# Fitting a minibinder to a phage tail assembly chaperone

A lone tryptophan marks this site, set among greasy helical side chains with charged residues nearby. It belongs to our target, a tail assembly chaperone from an unclassified Caudoviricetes phage, and we approach it with a helical minibinder of 87 residues. Every structure and every verdict on binding here comes from computation, with nothing measured at the bench.

Target sequence: MENLNFDNGLKTYCVNGVREITFNPTDSAFVEKLFNAFDTLDKKQSEYEHEASAAKGAELFQIARKRDAEMRETIDQIFGENFCKDVFGDCNVYAFAGGCPIWCNFILSVIETVDNASEKEYATTNPRLQKYMGKYQKYNR

Starting binder: MSEEEELREELKELRNSIRTVLEKIKNGDLSPEVQFQLEDLAEDIIKYRIILLDDPSGNDNDEFYDELKEIFEEYVEAYEELEEKLS

The predicted pose of the binder on its target:
């Protein structure tokens, strides 16, 4: 059987030196996967504020563990089984680093990667891209 | 109302929600409810940021990118205020 070889645009990134992830950062299906995962999560988590207002002691810890587990499930659905265990370990993903939850720091780095890849593809293929390049440079500062 | 006008109003509401939570924290409300509100606001910021990745408008995202950057900065301020008061 002969191979049909082509570049499918897949890029591999090493996350904090512990786990590799692979995706095409210009792939609209990947962006759709991100959107659907977080839209689903938003629906699951819409009632925790009400639960917390009525919760006491151990119930608050249960709510926090549930939120952590649901966020981990959402991220693992995108990046593969055991991703959050490999990257975040046993740390609750809502723990702070630099003023943000650590899950948020990770997702923002993915978003920035997608933004940068879109800018590069536009620059190489679209002569009207000067205006778009200016927007991207301003945003990425 | 157009999709752009709807998004503009939604970002205004998100910014106001963050400011409301920051004022609660400044006034000493450090309850678990306030902490979960901040967690929910982070999810909202990410949701809007993902939406902007898929916007096909071509030349008018600059306004929304700039506004989300400011909203994120205000969010970080609220988190830092909470962290300081809990320490």
């Amino acid at each position: 059987m002969e191979n049909l070889n082509f570049d499918n645009g897949l890029k591999t990134y090493c996350v904090n030196g512990v786990r590799e992830i692979t995706f095409n950062p210009t792939d609209s299906a990947f962006v759709e996967k991100l959107f659907n995962a977080f839209d689903t999560l938003d629906k699951k988590q819409s009632e925790y504020e009400h639960e917390a207002s009525a919760a006491k002691g151990a119930e608050l810890f249960q709510i926090a563990r549930k939120r952590d587990a649901e966020m981990r499930e959402t991220i693992d659905q995108i990046f593969g089984e055991n991703f959050c265990k490999d990257v975040f370990g046993d740390c609750n993903v809502y723990a702070f680093a630099g003023g943000c939850p650590i899950w948020c720091n990770f997702i923002l780095s993915v978003i920035e990667t997608v933004d940068n890849a879109s800018e590069k593809e536009y620059a190489t293929t679209n002569p009207r891209l000067q205006k778009y390049m200016g927007k991207y440079q301003k945003y990425n500062r | 109302m157009s999709e752009e006008e709807e998004l503009r109003e939604e970002l205004k509401e998100l910014r106001n929600s963050i400011r409301t939570v920051l004022e609660k924290i400044k006034n000493g409300d450090l309850s678990p409810e306030v902490q979960f509100q901040l967690e929910d606001l982070a999810e909202d910021i990410i949701k809007y940021r993902i939406i902007l990745l898929d916007d096909p408008s071509g030349n008018d995202n600059d306004e929304f990118y700039d506004e989300l950057k400011e909203i994120f900065e205000e969010y970080v301020e609220a988190y830092e205020e909470l962290e300081e008061k809990l320490s």

Each mutant carries edits to the binder and is compared with the reference, the best design so far.

## p.Arg49Val and p.Leu53Glu

What happens when the binder's second helix loses an arginine and gains a glutamate? Predicted affinity falls sharply. Val49 still meets target Ile111 but gives up the salt bridge to Asp115. Glu53 loses target Val114 and brings a negative charge near that same aspartate. Attraction has probably become repulsion, and the pose shifts.

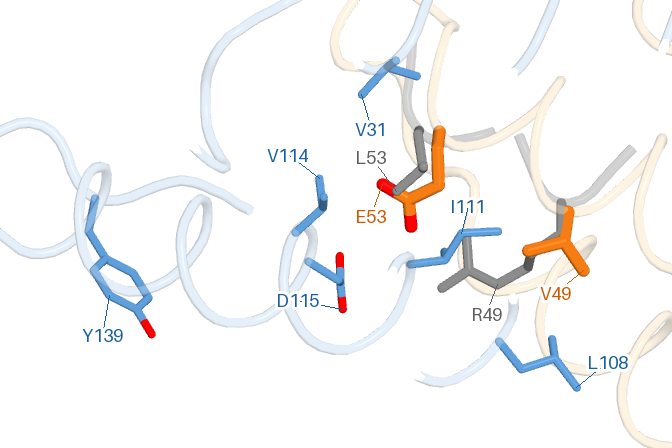
Binder edits p.Arg49Val and p.Leu53Glu near target Ile111, Val114 and Asp115, with old side chains gray, new ones orange and target residues blue. Each close-up shows one of several predicted models, with close polar atoms joined by dashes; the text follows the consensus of the predictions, so the two can differ.

## p.Glu43Arg and p.Ile50Asp

How about reversing one charge and adding another? The mutant badly underperforms in silico and cannot be placed reliably. In the reference, binder Glu43 pairs with target Arg67, while binder Ile50 rests against target Leu34, Phe35 and Phe38. Arginine facing arginine could be costly, as could a buried aspartate.

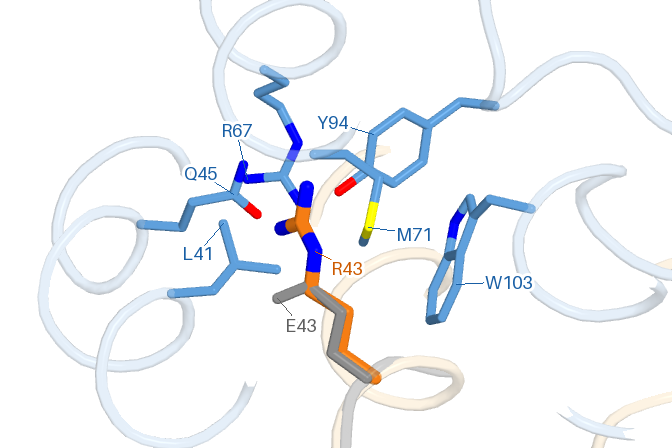
The p.Glu43Arg edit, laid onto the earlier pose, near target Arg67, Tyr94 and Trp103.

## p.Ile46Phe and p.Asp66Gln

Suppose position 46 turns aromatic and position 66 neutral? The calculation strongly disfavors this pair and finds no dependable pose. Binder Ile46 nestles among target Phe38, Trp103, Cys104, Ile107 and Leu108, whereas binder Asp66 has no lasting partner. The likelier problem is a ring too large for the pocket.

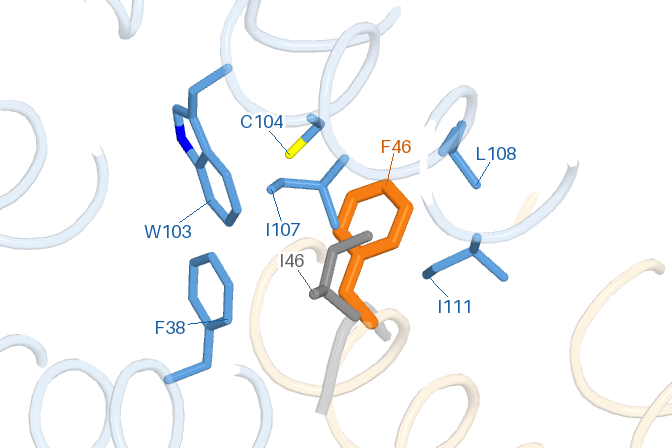
The p.Ile46Phe edit among target Phe38, Trp103, Ile107 and Leu108.

## p.Gln37Pro and p.Glu83Asp

What do proline and aspartate do at two positions with no steady target contact? We expect a weaker binder. Pro37 now meets target Glu49, and Asp83 grazes target Phe96. Those contacts do not explain the loss, but proline lacks a backbone NH and may disturb the second helix.

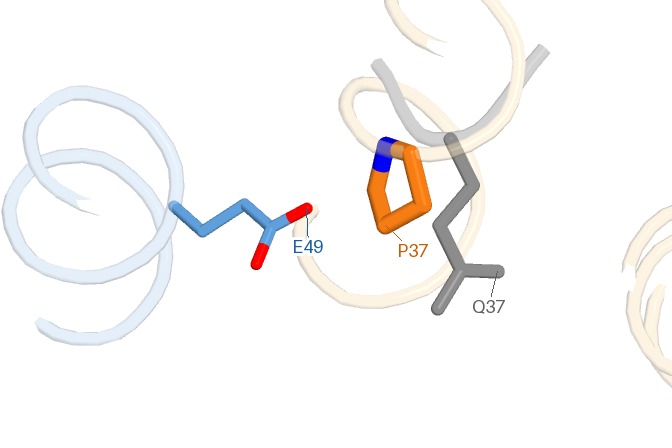
The p.Gln37Pro edit beside target Glu49.

## p.Ala42Ser and p.Leu53Met

Does the target notice a serine and a methionine? Predicted affinity holds about level. Ser42 lies against target Pro101, as alanine does. Met53 keeps target Ile111 and Val114 and also reaches Val31, so this patch seems to accept another long, greasy side chain. The starting design remains the reference.

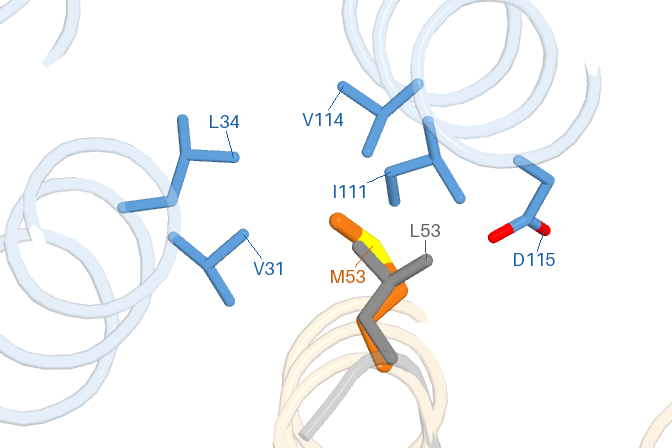
The p.Leu53Met edit near target Val31, Ile111 and Val114.

## p.Asp66Met and p.Leu82Lys

And if the fourth helix trades an acid for methionine and a leucine for lysine? The mutant scores about even with the reference and is not kept. Position 66 stays free of steady contacts, and Lys82 loses only a faint brush with target Phe96. The pose moves, but both positions look peripheral.

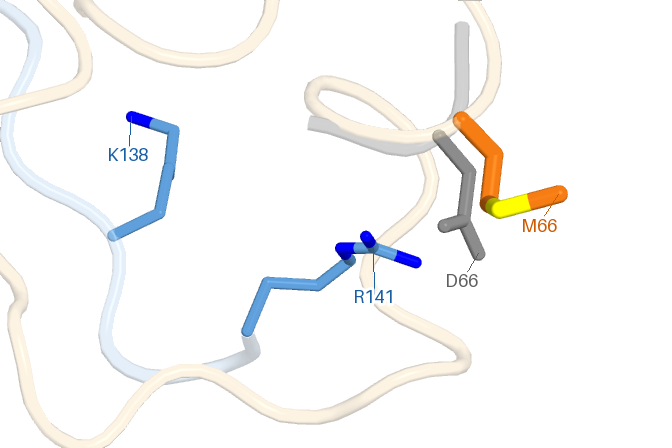
The p.Asp66Met edit with target Lys138 and Arg141.

## p.Ser57Met and p.Asn59Leu

What comes of two hydrophobic residues in the third helix? The mutant outperforms the reference in silico and replaces it. Neither position holds a target contact before or after, so the effect is presumably indirect. In the shifted pose, binder Lys47 gains a salt bridge to target Asp39, and binder Ile50 reaches target Ile111.

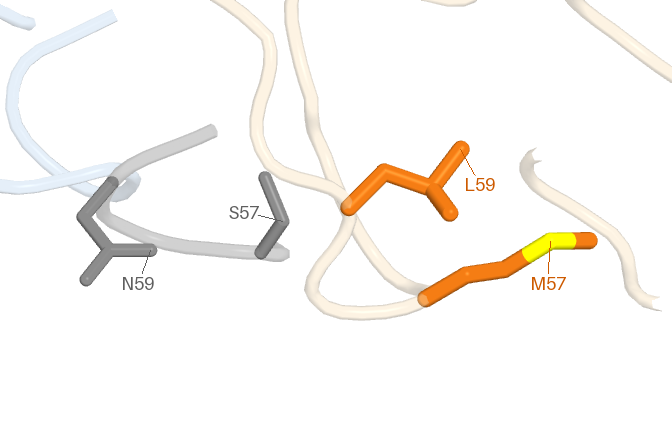
The p.Ser57Met and p.Asn59Leu edits, with the old binder laid onto the new pose and no target residue close enough to draw.

## p.Lys47Phe and p.Tyr79Arg

What if an aromatic ring arrives at 47 while another leaves 79? Predicted affinity drops steeply, and no trustworthy pose emerges. The edits remove binder Lys47, which bridges to target Asp39 and Asp42, and binder Tyr79, which covers target Phe96 and Gly99. This mutant alone cannot tell us which loss matters.

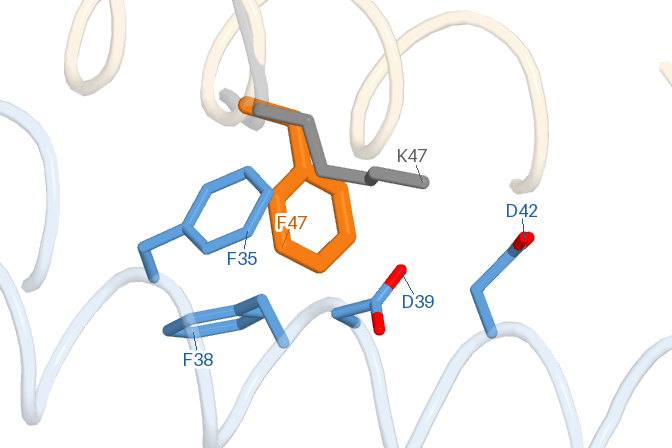
The p.Lys47Phe edit, laid onto the earlier pose, near target Phe35, Phe38, Asp39 and Asp42.

## p.Glu39Gly and p.Lys47Phe

How does that phenylalanine fare with glycine at 39? The calculation favors this mutant, which becomes the reference. Phe47 gives up the salt bridges but keeps the lysine's neighbors and adds target Phe35. Gly39 loses its predecessor's bridge to target Arg67, as does binder Glu43.

Hydrophobic contact may outweigh exposed ion pairs here, though neither edit is isolated. Since Phe47 is acceptable in this mutant, suspicion for the previous result falls on p.Tyr79Arg.

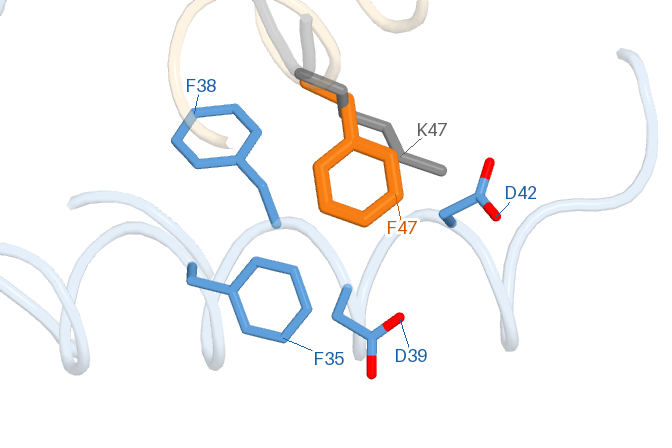
The p.Lys47Phe edit against target Phe35, Phe38, Asp39 and Asp42.

## p.Ile46Asn and p.Tyr79His

Where do asparagine at 46 and histidine at 79 take us? The mutant scores far below the reference, with its placement uncertain. Asparagine would put a polar amide into the greasy pocket beside target Trp103. Histidine offers a smaller, more polar ring to the target loop from Phe96 to Pro101. Either could be responsible.

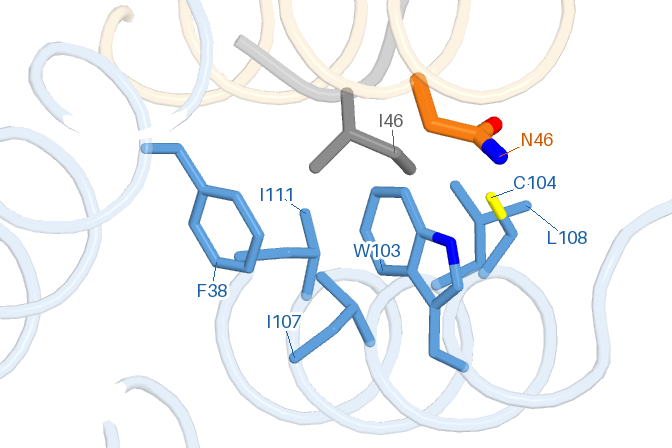
The p.Ile46Asn edit among target Phe38, Trp103, Ile107 and Leu108.

## p.Phe36Arg and p.Gln37Ser

What follows from arginine and serine side by side? A much weaker binder is expected. Binder Phe36 spreads across target Tyr48, Ala52, Ile63, Ala64 and Arg67, but Arg36 only skims Ala52 and Arg67. Ser37 loses target Glu49, and the pose shifts. Uncovering that largely nonpolar surface is the probable cost.

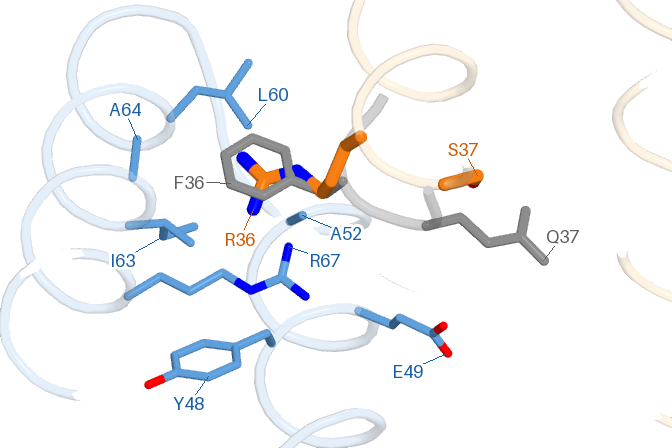
The p.Phe36Arg and p.Gln37Ser edits near target Glu49, Ala52, Ile63 and Arg67.

## p.Glu43Phe and p.Gly58Leu

What do you expect from phenylalanine at 43 and leucine at 58? Predicted affinity rises, and we carry both edits forward. In the outgoing reference, binder Glu43 touches target Trp103 but sits near the like-charged Asp42. Phe43 removes that repulsion and, in a shifted pose, contacts target Phe38, Leu41, Asp42, Gln45, Met71 and Trp103.

Better burial is a plausible reason. Leu58 has no steady target partner, although it could contribute by stiffening its helix.

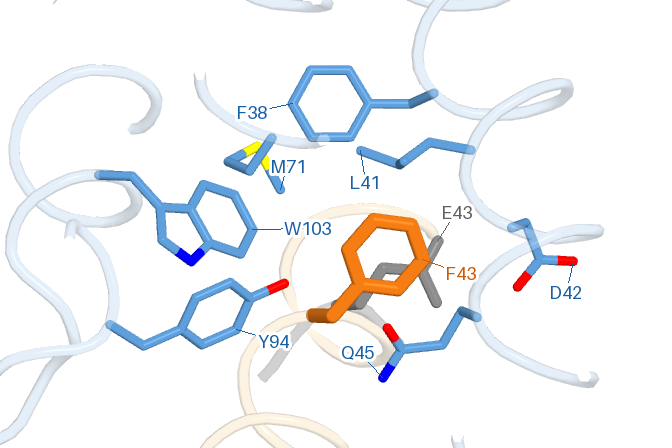
The p.Glu43Phe edit among target Phe38, Leu41, Met71 and Trp103.

## p.Leu53Val and p.Tyr65Lys

How do a shorter side chain at 53 and a positive one at 65 compare? The pair underperforms in silico. Val53 keeps target Val31 but loses Ile111 and Val114. Lys65 forms a salt bridge to target Asp115, replacing the tyrosine's contact and backbone hydrogen bond with target Tyr139. The new bridge apparently does not cover the losses.

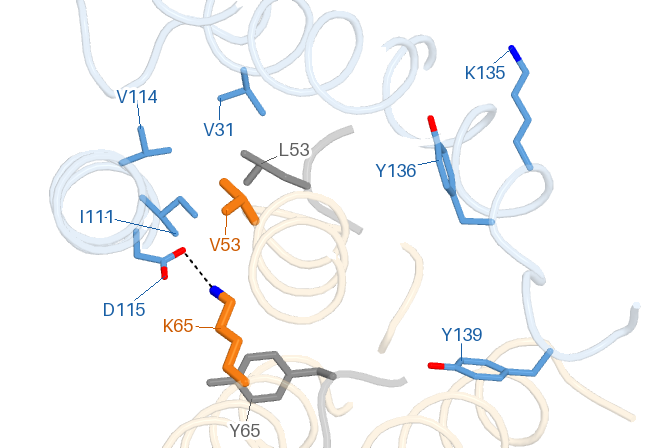
The p.Leu53Val and p.Tyr65Lys edits near target Val31, Ile111, Asp115 and Tyr139.

## p.Glu33Leu and p.Gln37Tyr

What about leucine and tyrosine early in the second helix? Predicted affinity is essentially unchanged, so the reference stays. Leu33 keeps target Leu60 and adds Ala52 and Ser53, while Tyr37 brushes target Glu49 and Ser53. Contacts at this rim may be too exposed to matter much.

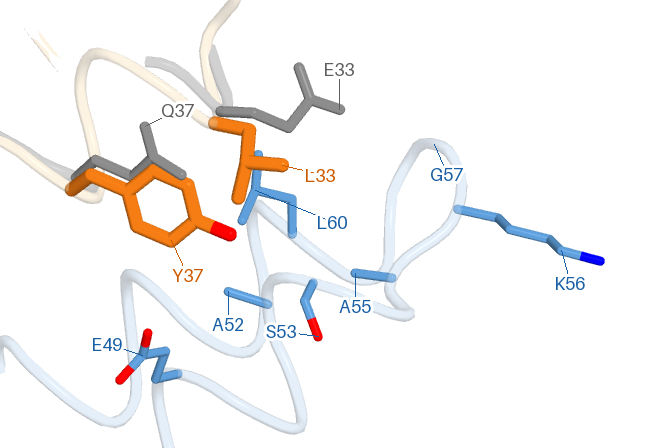
The p.Glu33Leu and p.Gln37Tyr edits near target Glu49, Ala52, Ser53 and Leu60.

## p.Gly39Gln and p.Leu68Val

Now what if position 39 grows and position 68 shrinks? The mutant is heavily disfavored by the calculation. Gln39 goes beyond glycine's faint contacts, hydrogen-bonding to target Arg67 and meeting Tyr94 and Phe96, but binder Phe36 loses its backbone hydrogen bond to that arginine. Position 68 has no steady target contact either way. The contacts leave so large a drop unexplained, though valine might unsettle the binder's own fold.

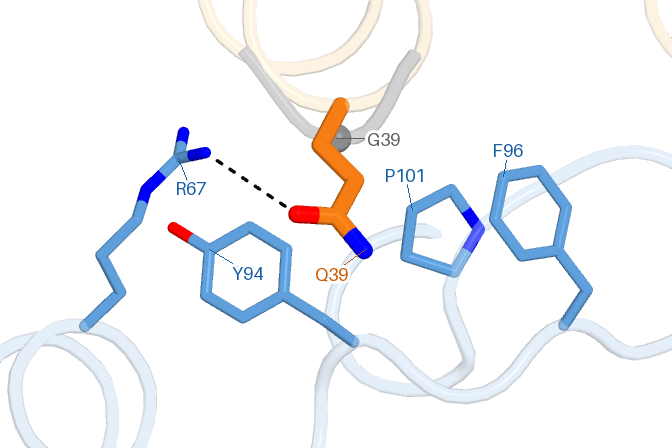
The p.Gly39Gln edit near target Arg67, Tyr94 and Phe96.

## p.Gln35Val and p.Phe72Trp

How does the site respond to valine at 35 and a larger ring at 72? The mutant roughly ties the reference in silico and is set aside. Val35 grazes target Phe96 just as glutamine does. Trp72 keeps target Cys100 and adds Leu108, so there seems to be room but little to gain.

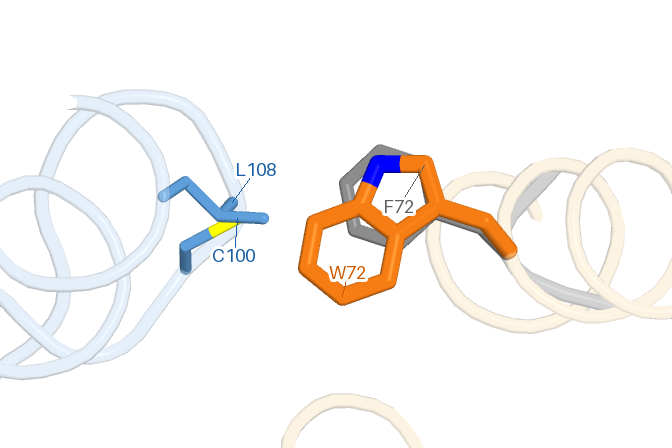
The p.Phe72Trp edit beside target Cys100 and Leu108.

## p.Phe36Pro and p.Phe43Val

What happens when two phenylalanines become proline and valine? Predicted affinity plunges, leaving no credible pose. The edits take one ring from target Ala52, Leu60 and Ile63 and the other from the hollow by target Met71 and Trp103. Lost burial and a proline-distorted helix could both contribute.

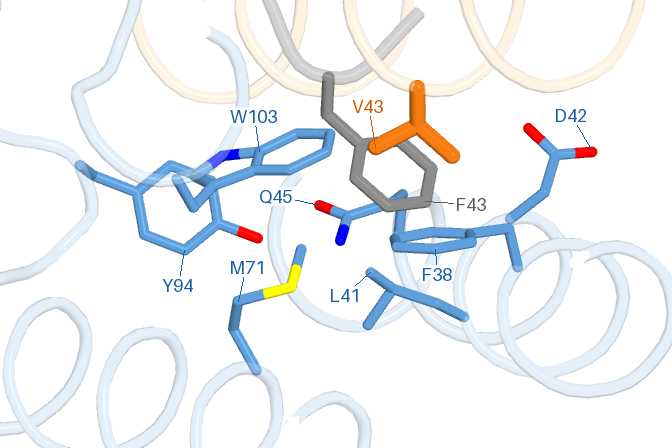
The p.Phe43Val edit near target Phe38, Met71 and Trp103.

## p.Phe36Lys and p.Gly39Asn

And lysine at 36 with asparagine at 39? This is expected to be a far weaker binder. It adopts a different pose, with Lys36 at target Glu119 and Asn39 at target Thr26, both away from target Arg67. Every mutant lacking Phe36 scores far below its reference, which suggests an anchor, though each carries a second edit.

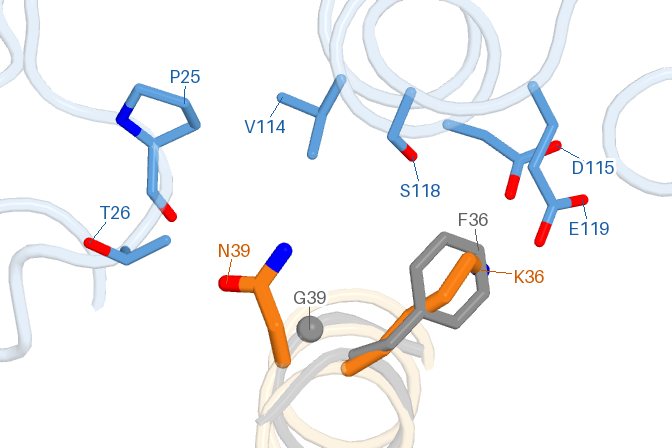
The p.Phe36Lys and p.Gly39Asn edits near target Thr26 and Glu119, with the old binder laid onto the new pose.

## p.Gln35Met and p.Asp62Pro

What do methionine at 35 and proline at 62 bring? The calculation has no real preference, and the reference stands. Met35 makes firmer contact with target Phe96 than glutamine does, while position 62 remains without a steady partner. Proline may be tolerated here because it sits near the start of its helix.

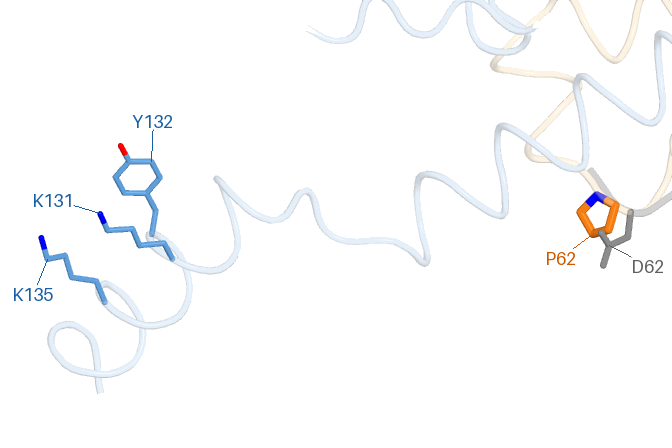
The p.Asp62Pro edit with target Lys131, Tyr132 and Lys135.

## What does this target want?

The best design is the mutant that adds p.Glu43Phe and p.Gly58Leu to the retained p.Ser57Met, p.Asn59Leu, p.Glu39Gly and p.Lys47Phe. It far outperforms the starting binder in silico, with a confidently modelled interface.

Final binder: MSEEEELREELKELRNSIRTVLEKIKNGDLSPEVQFQLGDLAFDIIFYRIILLDDPMLLDNDEFYDELKEIFEEYVEAYEELEEKLS

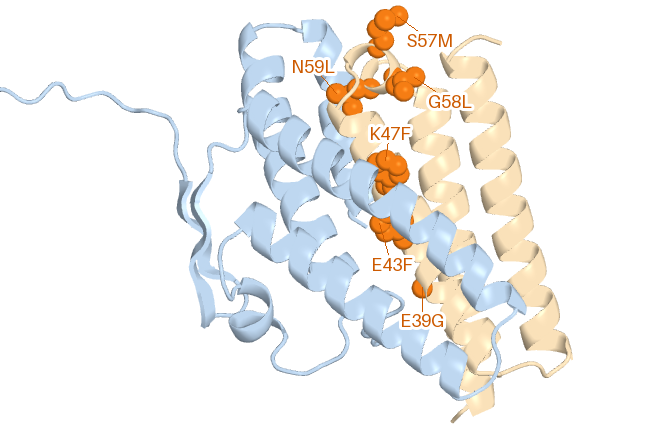
The final complex, with the target pale blue, the binder pale orange and side chains that differ from the start as orange spheres.

The predictions favor a hydrophobic face along the binder's second helix, although paired edits make each assignment an inference. Binder Phe36 covers target Ala52, Leu60 and Ile63, Phe43 lies against target Met71 and Trp103, and Phe47 and Ile50 meet target Phe35 and Phe38. Position 46 suits isoleucine, with both a bulkier and a more polar replacement appearing in disfavored mutants. Position 53 suits leucine or methionine, long enough to reach target Ile111 and Val114.

Around that core, the predictions favor keeping binder Arg49 opposite target Asp115, Tyr65 against target Tyr139 and Tyr79 on the loop at target Phe96. Glycine serves at 39, and hydrophobic residues at 57 to 59 may help indirectly.

The calculations argue against charged or polar groups in the greasy pockets, an acid beside target Asp115, proline within the second helix and the loss of the rings at 36, 43 or 79. Extra contacts at the rim, by themselves, bring no clear predicted gain.